Q: The target is a histidine kinase from Flavobacteriaceae.

Target sequence: MKTVNIIPLIKNAISLLEPSFKKHQVKYIAKIDSETLHLKADNIQLTQIIFNLIINAIYYSKPNDLIVIELTETEHNMCLKISDQGEGVPAENIDKVFQPFFTTKPVGEGSGLGLSVVHGIVTSHKGSITVENNTPQGATFIINLPKL

Starting minibinder sequence: LEELIRKIKEFVKDLAEDDSNLESLSDFRDAISKFLEDDDDESMDKLSRFFNQALERVRNGDDDFEFDED

The predicted pose of the binder on its target:
Amino acid sequence: MKTVNIIPLIKNAISLLEPSFKKHQVKYIAKIDSETLHLKADNIQLTQIIFNLIINAIYYSKPNDLIVIELTETEHNMCLKISDQGEGVPAENIDKVFQPFFTTKPVGEGSGLGLSVVHGIVTSHKGSITVENNTPQGATFIINLPKL
Amino acid sequence: LEELIRKIKEFVKDLAEDDSNLESLSDFRDAISKFLEDDDDESMDKLSRFFNQALERVRNGDDDFEFDED
């Protein structure tokens, strides 16, 4: 673990996934007001978090949906929110989505490892991840990590 | 597919060595764009699996590995 600026990691993940947004006809807004935000972290694992959450949001989106990627900070923490306008997470699954091998994808379309990996990484960084349903529809994945 | 894998390996190596200098980013993005041109329902899942495998392997010090393409 070392001092890592998460801002370029977020911007680079978005840039890498521009073709995926275009192919799925999904729009995005990035609400990132700072050029720097330093964490004590593994930069490869931070890249895994960001990439897996955005790709998950694209997968559950419909054409013309909007994905919102928002980074905010408090005195002691950063908060990354990734919001989609898909079907959301049924109430019975809110506590299950981070379990290993949990998936709502049809057989052969995914392994269900992305969110459990994200949860493991976030926990190892002394953070938290939660999911909430959006009104009128969709889900928001919320990550809190300690700031440096 | 081979082009995507090569660009993934280049990007992940750059990330591991210098997280502020990602000269391979545009090449990787272009490879993703080409890979997604085929309207294959599995293409996003394959992209995710290959990239995550590369990130795990390089983090563990293994930069000479083969992907599980299935």

A: All structures and binding outcomes discussed here are computed predictions, not measurements.

Q: The first mutant is S33A+D45E+R59H. In the binder, S33 rests on target P19, D45 grazes the target's E109 to S111 loop, and R59 forms a salt bridge with target D42 while lying against I44 and Q45. What happens?

A: The set is predicted to be helpful, and this mutant becomes the parent sequence. H59 hydrogen bonds to target D42 and Q45, A33 stays on P19, and E45 grazes G110. Binder N52 also gains a hydrogen bond to target Q48. Histidine may suit its two polar partners, though no single replacement can take the credit.

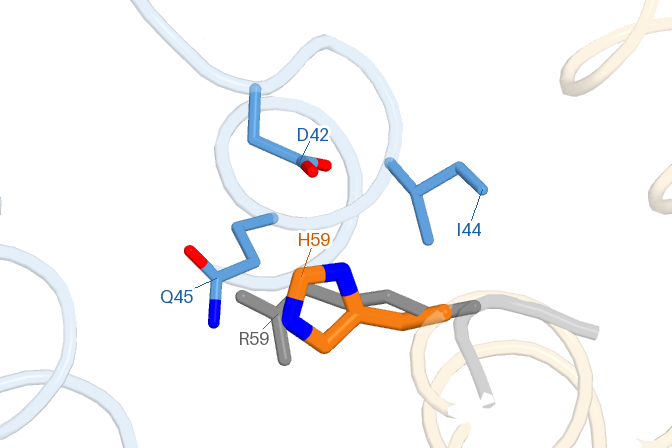
R59H beside target D42, I44 and Q45, with the old side chain gray, the new one orange and target residues blue. Here and below, any dashes link polar atoms that lie close in one sampled model; the description keeps to bonds found in a majority of the models.

Q: What about M44L+D63F+F67I? Binder M44, on helix 3, touches target S20, H24 and I55, while the two loop residues have no lasting target contact.

A: This is also predicted to be helpful, so the parent sequence now carries all six replacements. L44 sits against target H24, I55, I58 and Y59, while F63 and I67 stay off the interface. Binder E45, L47 and S48 gain contacts with target E109, I55 and N52, respectively. Leucine plausibly fits this largely hydrophobic patch better, although the loop replacements could act indirectly.

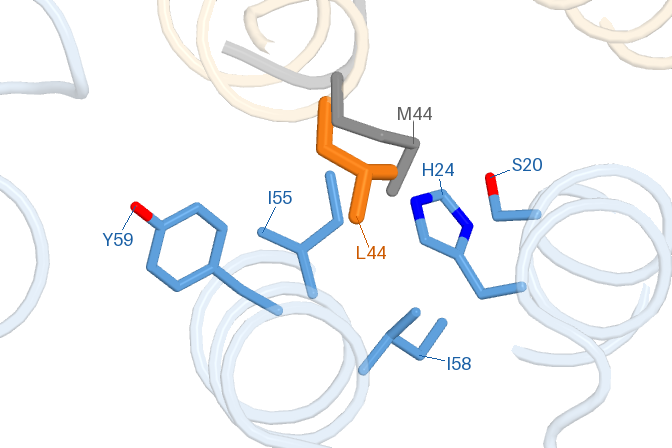
M44L among target S20, H24, I55, I58 and Y59.

Q: In A16N+R29Q+D38E, binder A16 starts out brushing target I44, R29 hydrogen bonds to target S15 and covers L16 and P19, and D38 has a backbone hydrogen bond with target K23. How does it fare?

A: It is predicted to be harmful, and the parent sequence stays. N16 reaches target I44 and Q29 still bonds to S15, but E38 only skims K23. Losing that bond, and the one from binder S48 to target N52, may outweigh the gains.

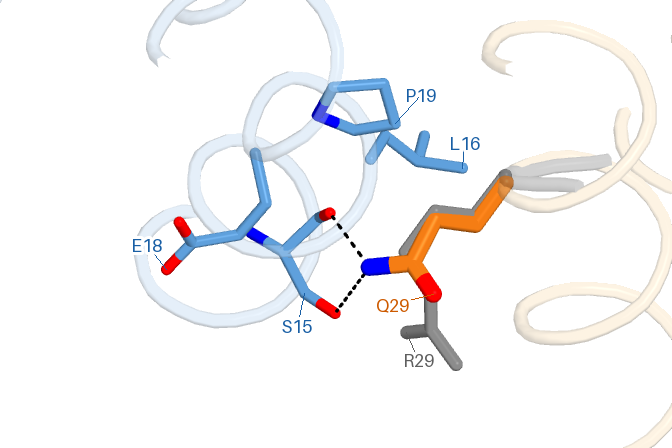
R29Q near target S15, L16, E18 and P19.

Q: Next is D18Q+I32Y+L55M. Binder D18 grazes target N43, I32 lies on target L16 and P19, and L55 meets target I44 and Q48.

A: That combination is predicted to be very harmful. Y32 hydrogen bonds to target S20 but leaves L16, and binder L36 comes off S20. M55 adds target T47, and Q18 remains peripheral. Tyrosine may be too bulky for a spot that isoleucine fills neatly.

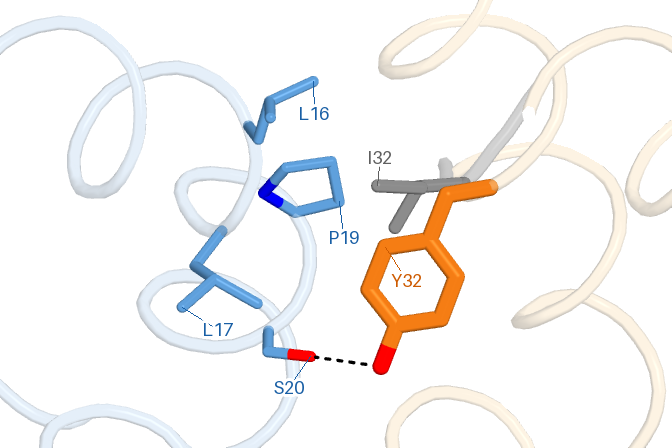
I32Y with target L16, L17, P19 and S20.

Q: And L25Q+E37S+N52L? Binder L25 leans on target N12 and L16, E37 skims target K23, and binder N52 hydrogen bonds to target Q48 and N52.

A: These are predicted to be strongly harmful together. Q25 and L52 keep the same neighbours, while S37 has no stable contact. Leucine cannot make asparagine's side-chain hydrogen bonds, and glutamine puts a polar group by target L16, so either could be responsible.

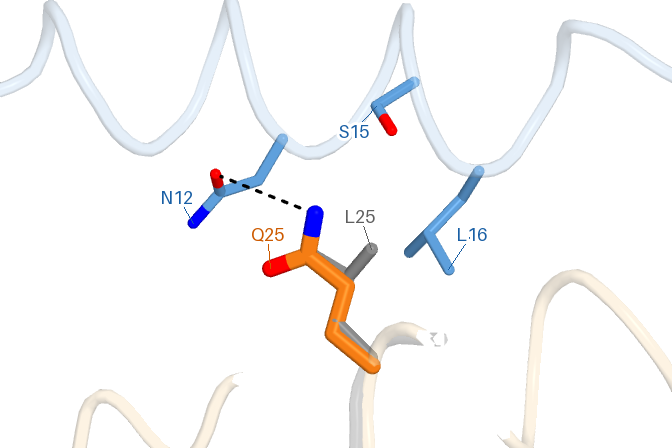
L25Q next to target N12, S15 and L16.

Q: What does D18G+A33S+H59R do? Binder D18 brushes target N43, A33 sits on target P19, and H59 hydrogen bonds to target D42 and Q45.

A: It is predicted to be very harmful. G18 loses touch, S33 keeps target P19, and R59 regains the D42 salt bridge. However, binder L47, S48 and N52 lose their links to target I55, N52 and Q48, respectively, suggesting that helix 3 is seated less well.

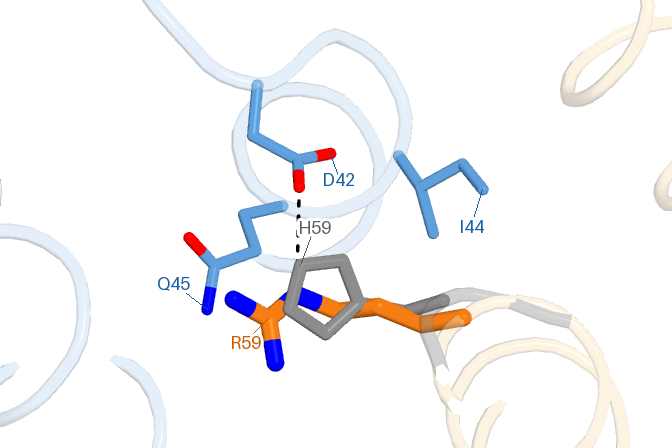
H59R with target D42, I44 and Q45.

Q: Consider A16I+R29V+F51K. Binder A16 is just within reach of target I44, R29 engages target S15, L16 and P19, and binder F51 presses on target T47 and F51.

A: The mutant is predicted to be severely harmful, with no reliable bound arrangement from which to read contacts. Burying a charged lysine in place of an aromatic ring is one plausible cause, and valine also cannot supply the hydrogen bond to target S15.

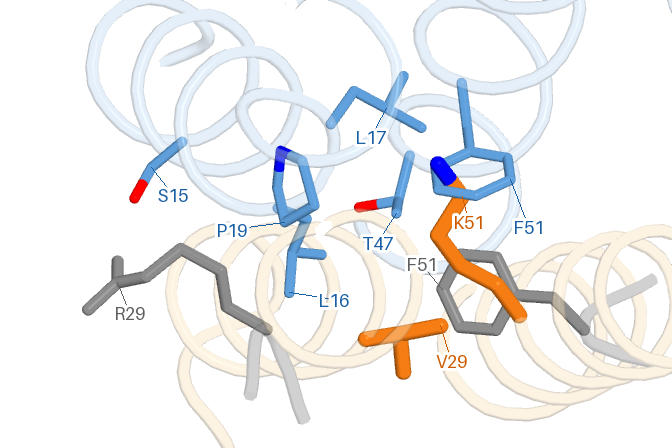
R29V and F51K overlaid on the parent's pose, with target S15, L16, L17, P19, T47 and F51.

Q: How about R29K+E42W+L44I? Binder R29 bonds to target S15, E42 grazes target G108 and E109, and L44 nestles among target H24, I55, I58 and Y59.

A: The effect is predicted to be harmful. K29 trades the hydrogen bond for a salt bridge with target E18, W42 finds no steady partner, and I44 keeps leucine's neighbours. Binder E45 also leaves target E109. These modest shifts do not single out a cause.

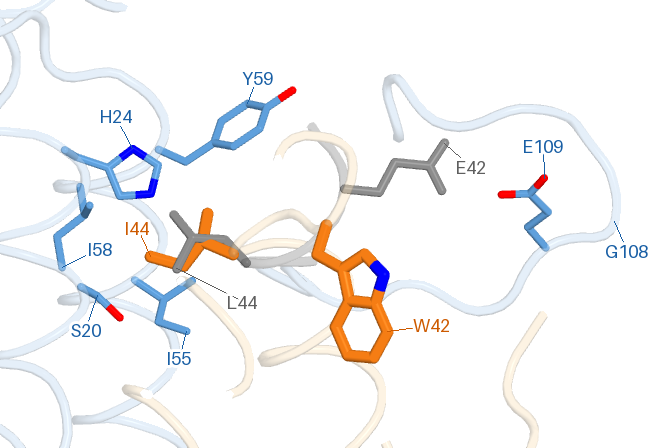
L44I and E42W with target S20, H24, I55, I58, Y59, G108 and E109.

Q: L44A+E45D+F51L changes binder L44 in that same patch, E45 against target E109, and F51 against target T47 and F51. What follows?

A: This too is predicted to be harmful. D45 forms a salt bridge with target K105, but A44 hardly reaches H24, and L51 keeps only target F51. Binder L47 loses its packing as well. The smaller side chains probably leave the hydrophobic centre underfilled.

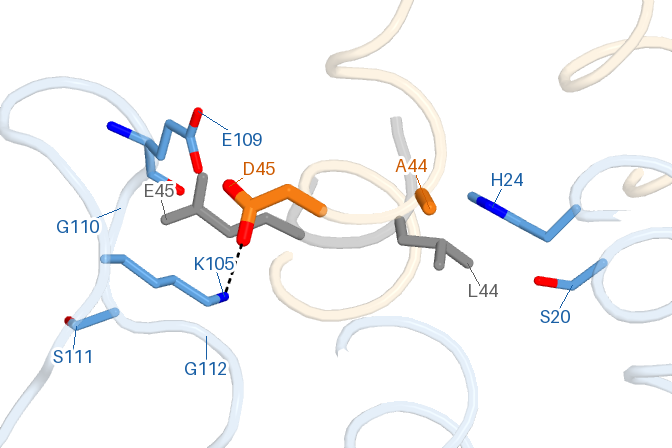
E45D and L44A near target S20, H24, K105 and E109 to G112.

Q: What of D18G+D39Y+E42G, all in binder loops? D18 skims target N43, D39 has no regular partner, and E42 skims target G108 and E109.

A: They are predicted to be harmless, with no clear gain, so the parent sequence is retained. Neither glycine holds a contact, while target K23 gains a backbone hydrogen bond with Y39 and a salt bridge with binder D40. These peripheral positions appear tolerant.

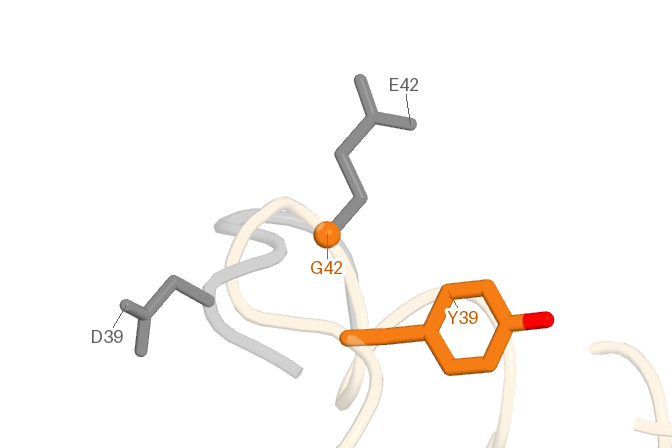
D39Y and E42G, with the parent binder overlaid on the mutant's pose.

Q: Take A33Y+L44M+N52G. Binder A33 touches target P19, L44 fills the patch around target I55, and binder N52 bonds to target Q48 and N52.

A: The trio is predicted to be very harmful, and the binder's placement becomes uncertain. Tyrosine might crowd target P19, while glycine removes a hydrogen-bonding side chain and tends to loosen helices.

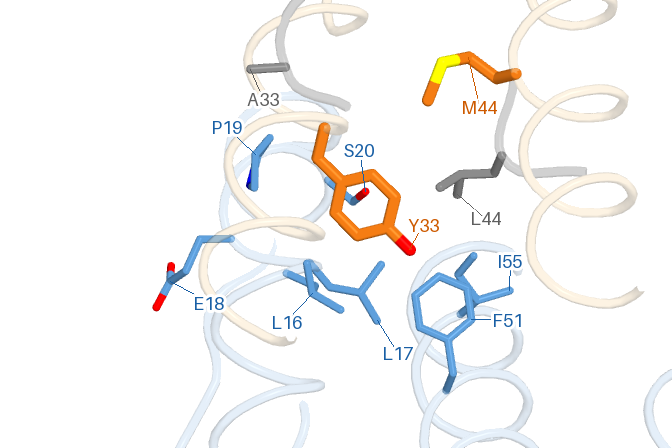
L44M and A33Y superimposed on the parent's pose, with target L16 to S20, F51 and I55.

Q: In L36F+L44K+F51A, binder L36 starts against target P19, S20 and K23, L44 against the target's I55 patch, and F51 against target T47 and F51. What is the result?

A: It is predicted to be highly harmful, and no trustworthy complex emerges. Three hydrophobic contacts change at once, so extra bulk, a buried charge and a missing ring could all contribute.

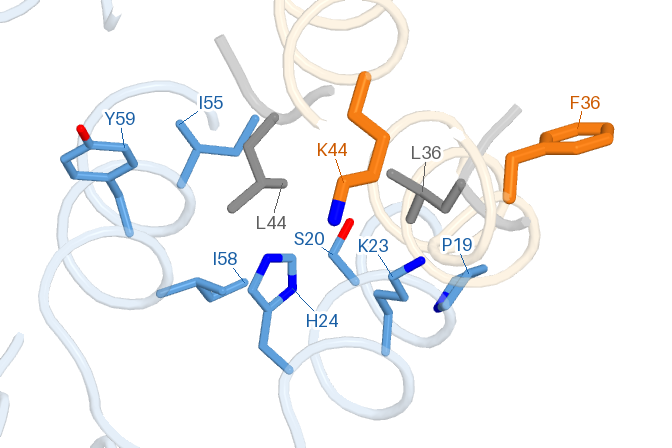
L36F and L44K placed on the parent's pose, with target P19, S20, K23, H24, I55, I58 and Y59.

Q: And A33S+L44M+H59R? Binder A33 meets target P19, L44 meets target H24, I55, I58 and Y59, and H59 bonds to target D42 and Q45.

A: Restoring these starting residues is predicted to be harmful. S33 keeps target P19 and R59 pairs with D42, while M44 picks up S20 but misses Y59. Binder N52 loses its bond to target Q48, as in the earlier mutant containing A33S+H59R, which hints that this pair affects how helix 3 sits.

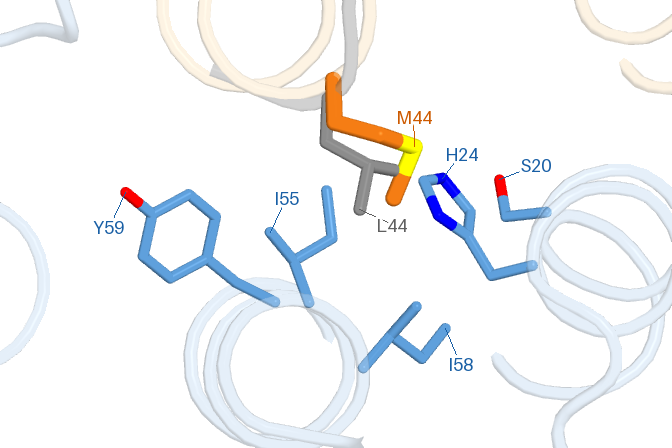
L44M beside target S20, H24, I55, I58 and Y59.

Q: What happens with F28Y+D38A+L44M? Binder F28 rests on target L16, D38 has its backbone bond with target K23, and L44 occupies the target's I55 patch.

A: This mutant is predicted to be very harmful. Y28 stays on target L16, A38 lets go of K23, and M44 again exchanges Y59 for S20. Binder L47 loses target F51 and I55, and binder F51 loses target T47, so looser central packing is a likely reason.

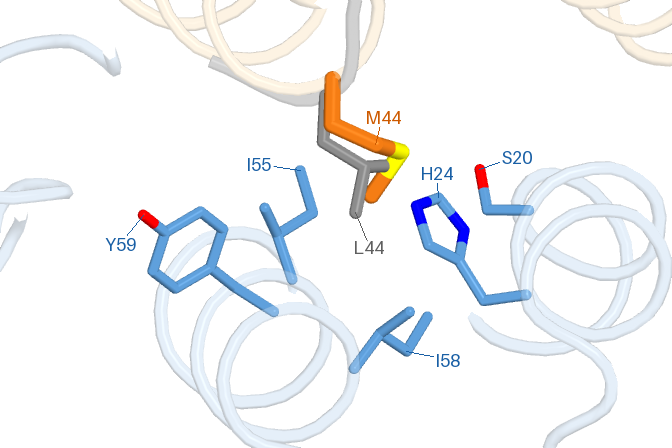
L44M and the surrounding target residues S20, H24, I55, I58 and Y59.

Q: Now E45R+E56H+H59M. Binder E45 touches target E109, E56 hydrogen bonds to target Q48, and H59 does so to target D42 and Q45.

A: The change is predicted to be strongly harmful. R45 forms a salt bridge with target E109 and reaches Y59, K105 and L113. Yet H56 has no lasting contact, and M59 merely rests on target I44 and Q45. The new contacts apparently cannot make up for the hydrogen bonds lost further along helix 3.

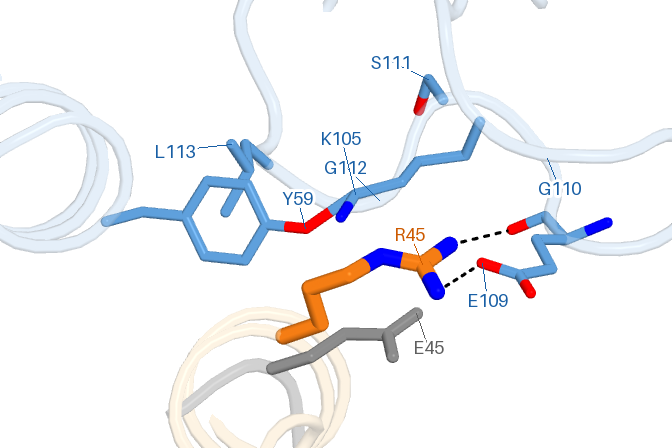
E45R with target Y59, K105 and E109 to L113.

Q: How does A33S+L44S+H59E fare? Binder A33 lies on target P19, L44 in the target's I55 patch, and H59 by target D42 and Q45.

A: It is predicted to be severely harmful, leaving the binding geometry unresolved. Serine is presumably too small and polar for the patch, and glutamate could be repelled by target D42.

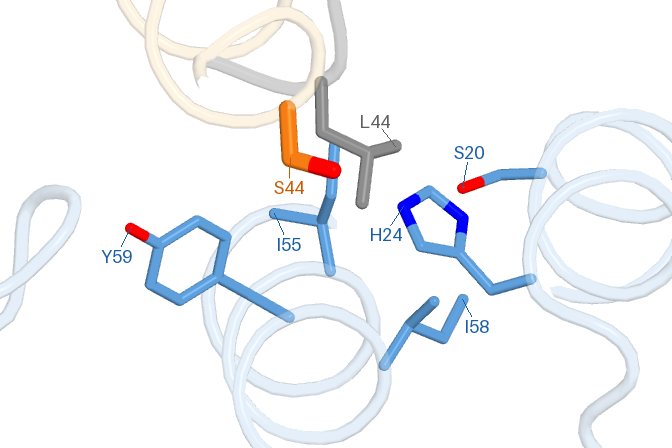
L44S among target S20, H24, I55, I58 and Y59.

Q: What about F28W+L36R+E56L? Binder F28 contacts target L16, L36 spans target P19, S20 and K23, and E56 bonds to target Q48.

A: Together they are predicted to be very harmful, with no dependable placement on the target. Arginine would bring positive charge near target K23, tryptophan needs more room, and leucine cannot keep the bond to Q48, though these explanations remain inferences.

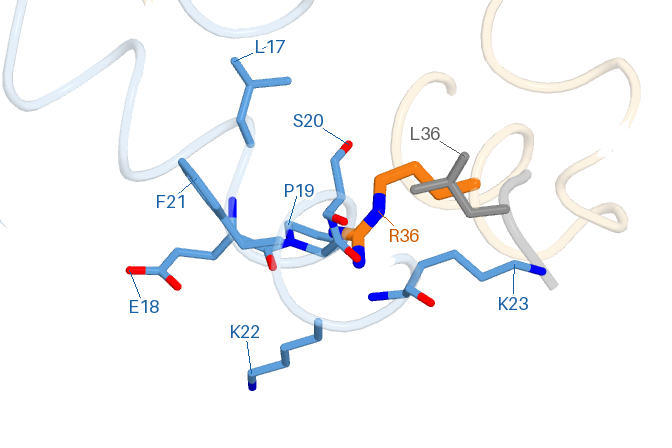
L36R overlaid on the parent's pose, beside target L17 to K23.

Q: L44M+E45D+F51Y alters binder L44 near target I55, E45 on target E109, and F51 on target T47 and F51. What is the outcome?

A: Although chemically conservative, the set is predicted to be highly harmful, and its contacts cannot be assigned reliably. M44 and D45 each appear in other mutants that retain a defined complex, so suspicion falls on burying tyrosine's hydroxyl, or on the combination.

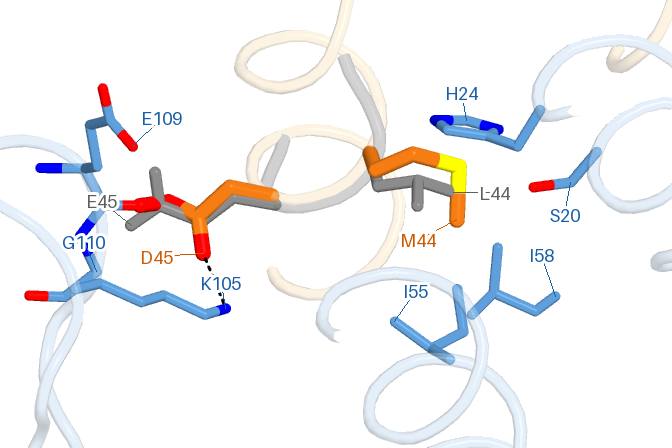
L44M and E45D with target S20, H24, I55, I58, K105, E109 and G110.

Q: And L25F+L36E+L44G? Binder L25 touches target N12 and L16, L36 touches target P19, S20 and K23, and L44 touches target H24, I55, I58 and Y59.

A: This is predicted to be harmful. F25 adds target S15, and E36 hydrogen bonds to target S20, H24 and Y59, while G44 scarcely reaches I55 and Y59. The new polar bonds may partly offset the emptied hydrophobic patch.

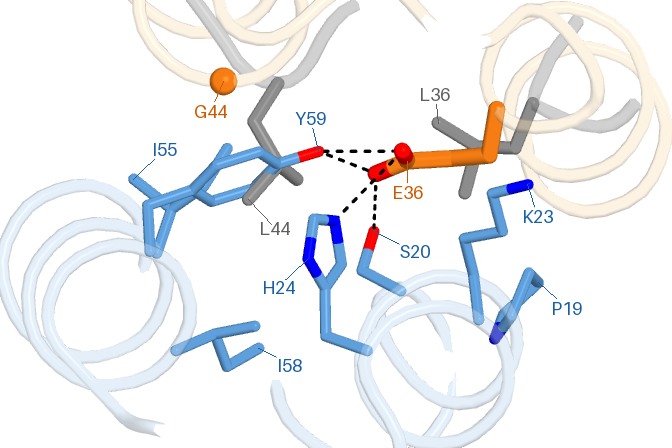
L36E and L44G near target P19, S20, K23, H24, I55, I58 and Y59.

Q: Which design comes out best overall?

A: The second mutant, which carries S33A+M44L+D45E+R59H+D63F+F67I relative to the start. It is predicted to bind better than the starting design, with a confidently modelled interface.

Final sequence: LEELIRKIKEFVKDLAEDDSNLESLSDFRDAIAKFLEDDDDESLEKLSRFFNQALERVHNGDFDFEIDED

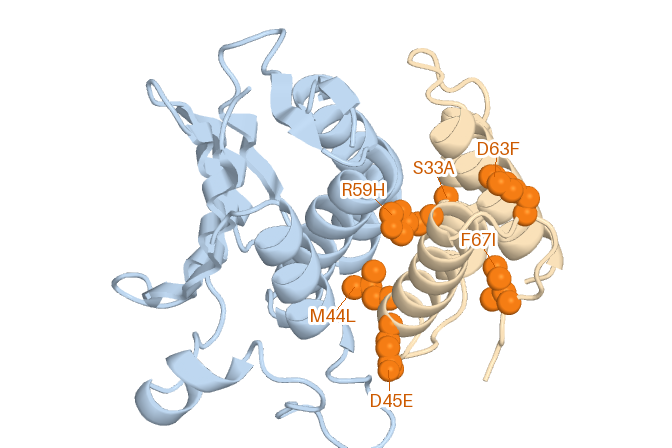
The whole final complex, with the target pale blue, the binder pale orange and side chains that differ from the start as orange spheres.

Q: What does this target want from a binder?

A: The predictions favor a closely fitted hydrophobic centre flanked by hydrogen bonds, though replacements come in groups, so individual preferences are inferred. On binder helix 3, that means leucine at 44 for target H24, I55, I58 and Y59, with L47 and F51 covering target F51. On helix 2, nonpolar L25, F28, I32, a small A33 and L36 follow the target surface around L16 and P19. Binder F11, L15 and L55 extend the packing over target L16 and I44.

The favored polar links join binder H59 to target D42 and Q45, binder S48, N52 and E56 to the target's Q48 and N52 pair, and binder R29 to target S15. Binder loop positions 18, 39 and 42 seem freer to vary.

The predictions argue against shrinking or adding polarity to binder positions 44 and 51, enlarging 28, 32, 33 or 36, and removing hydrogen-bonding groups from 52, 56 or 59. They favor preserving this central fit over gaining a salt bridge at its edge.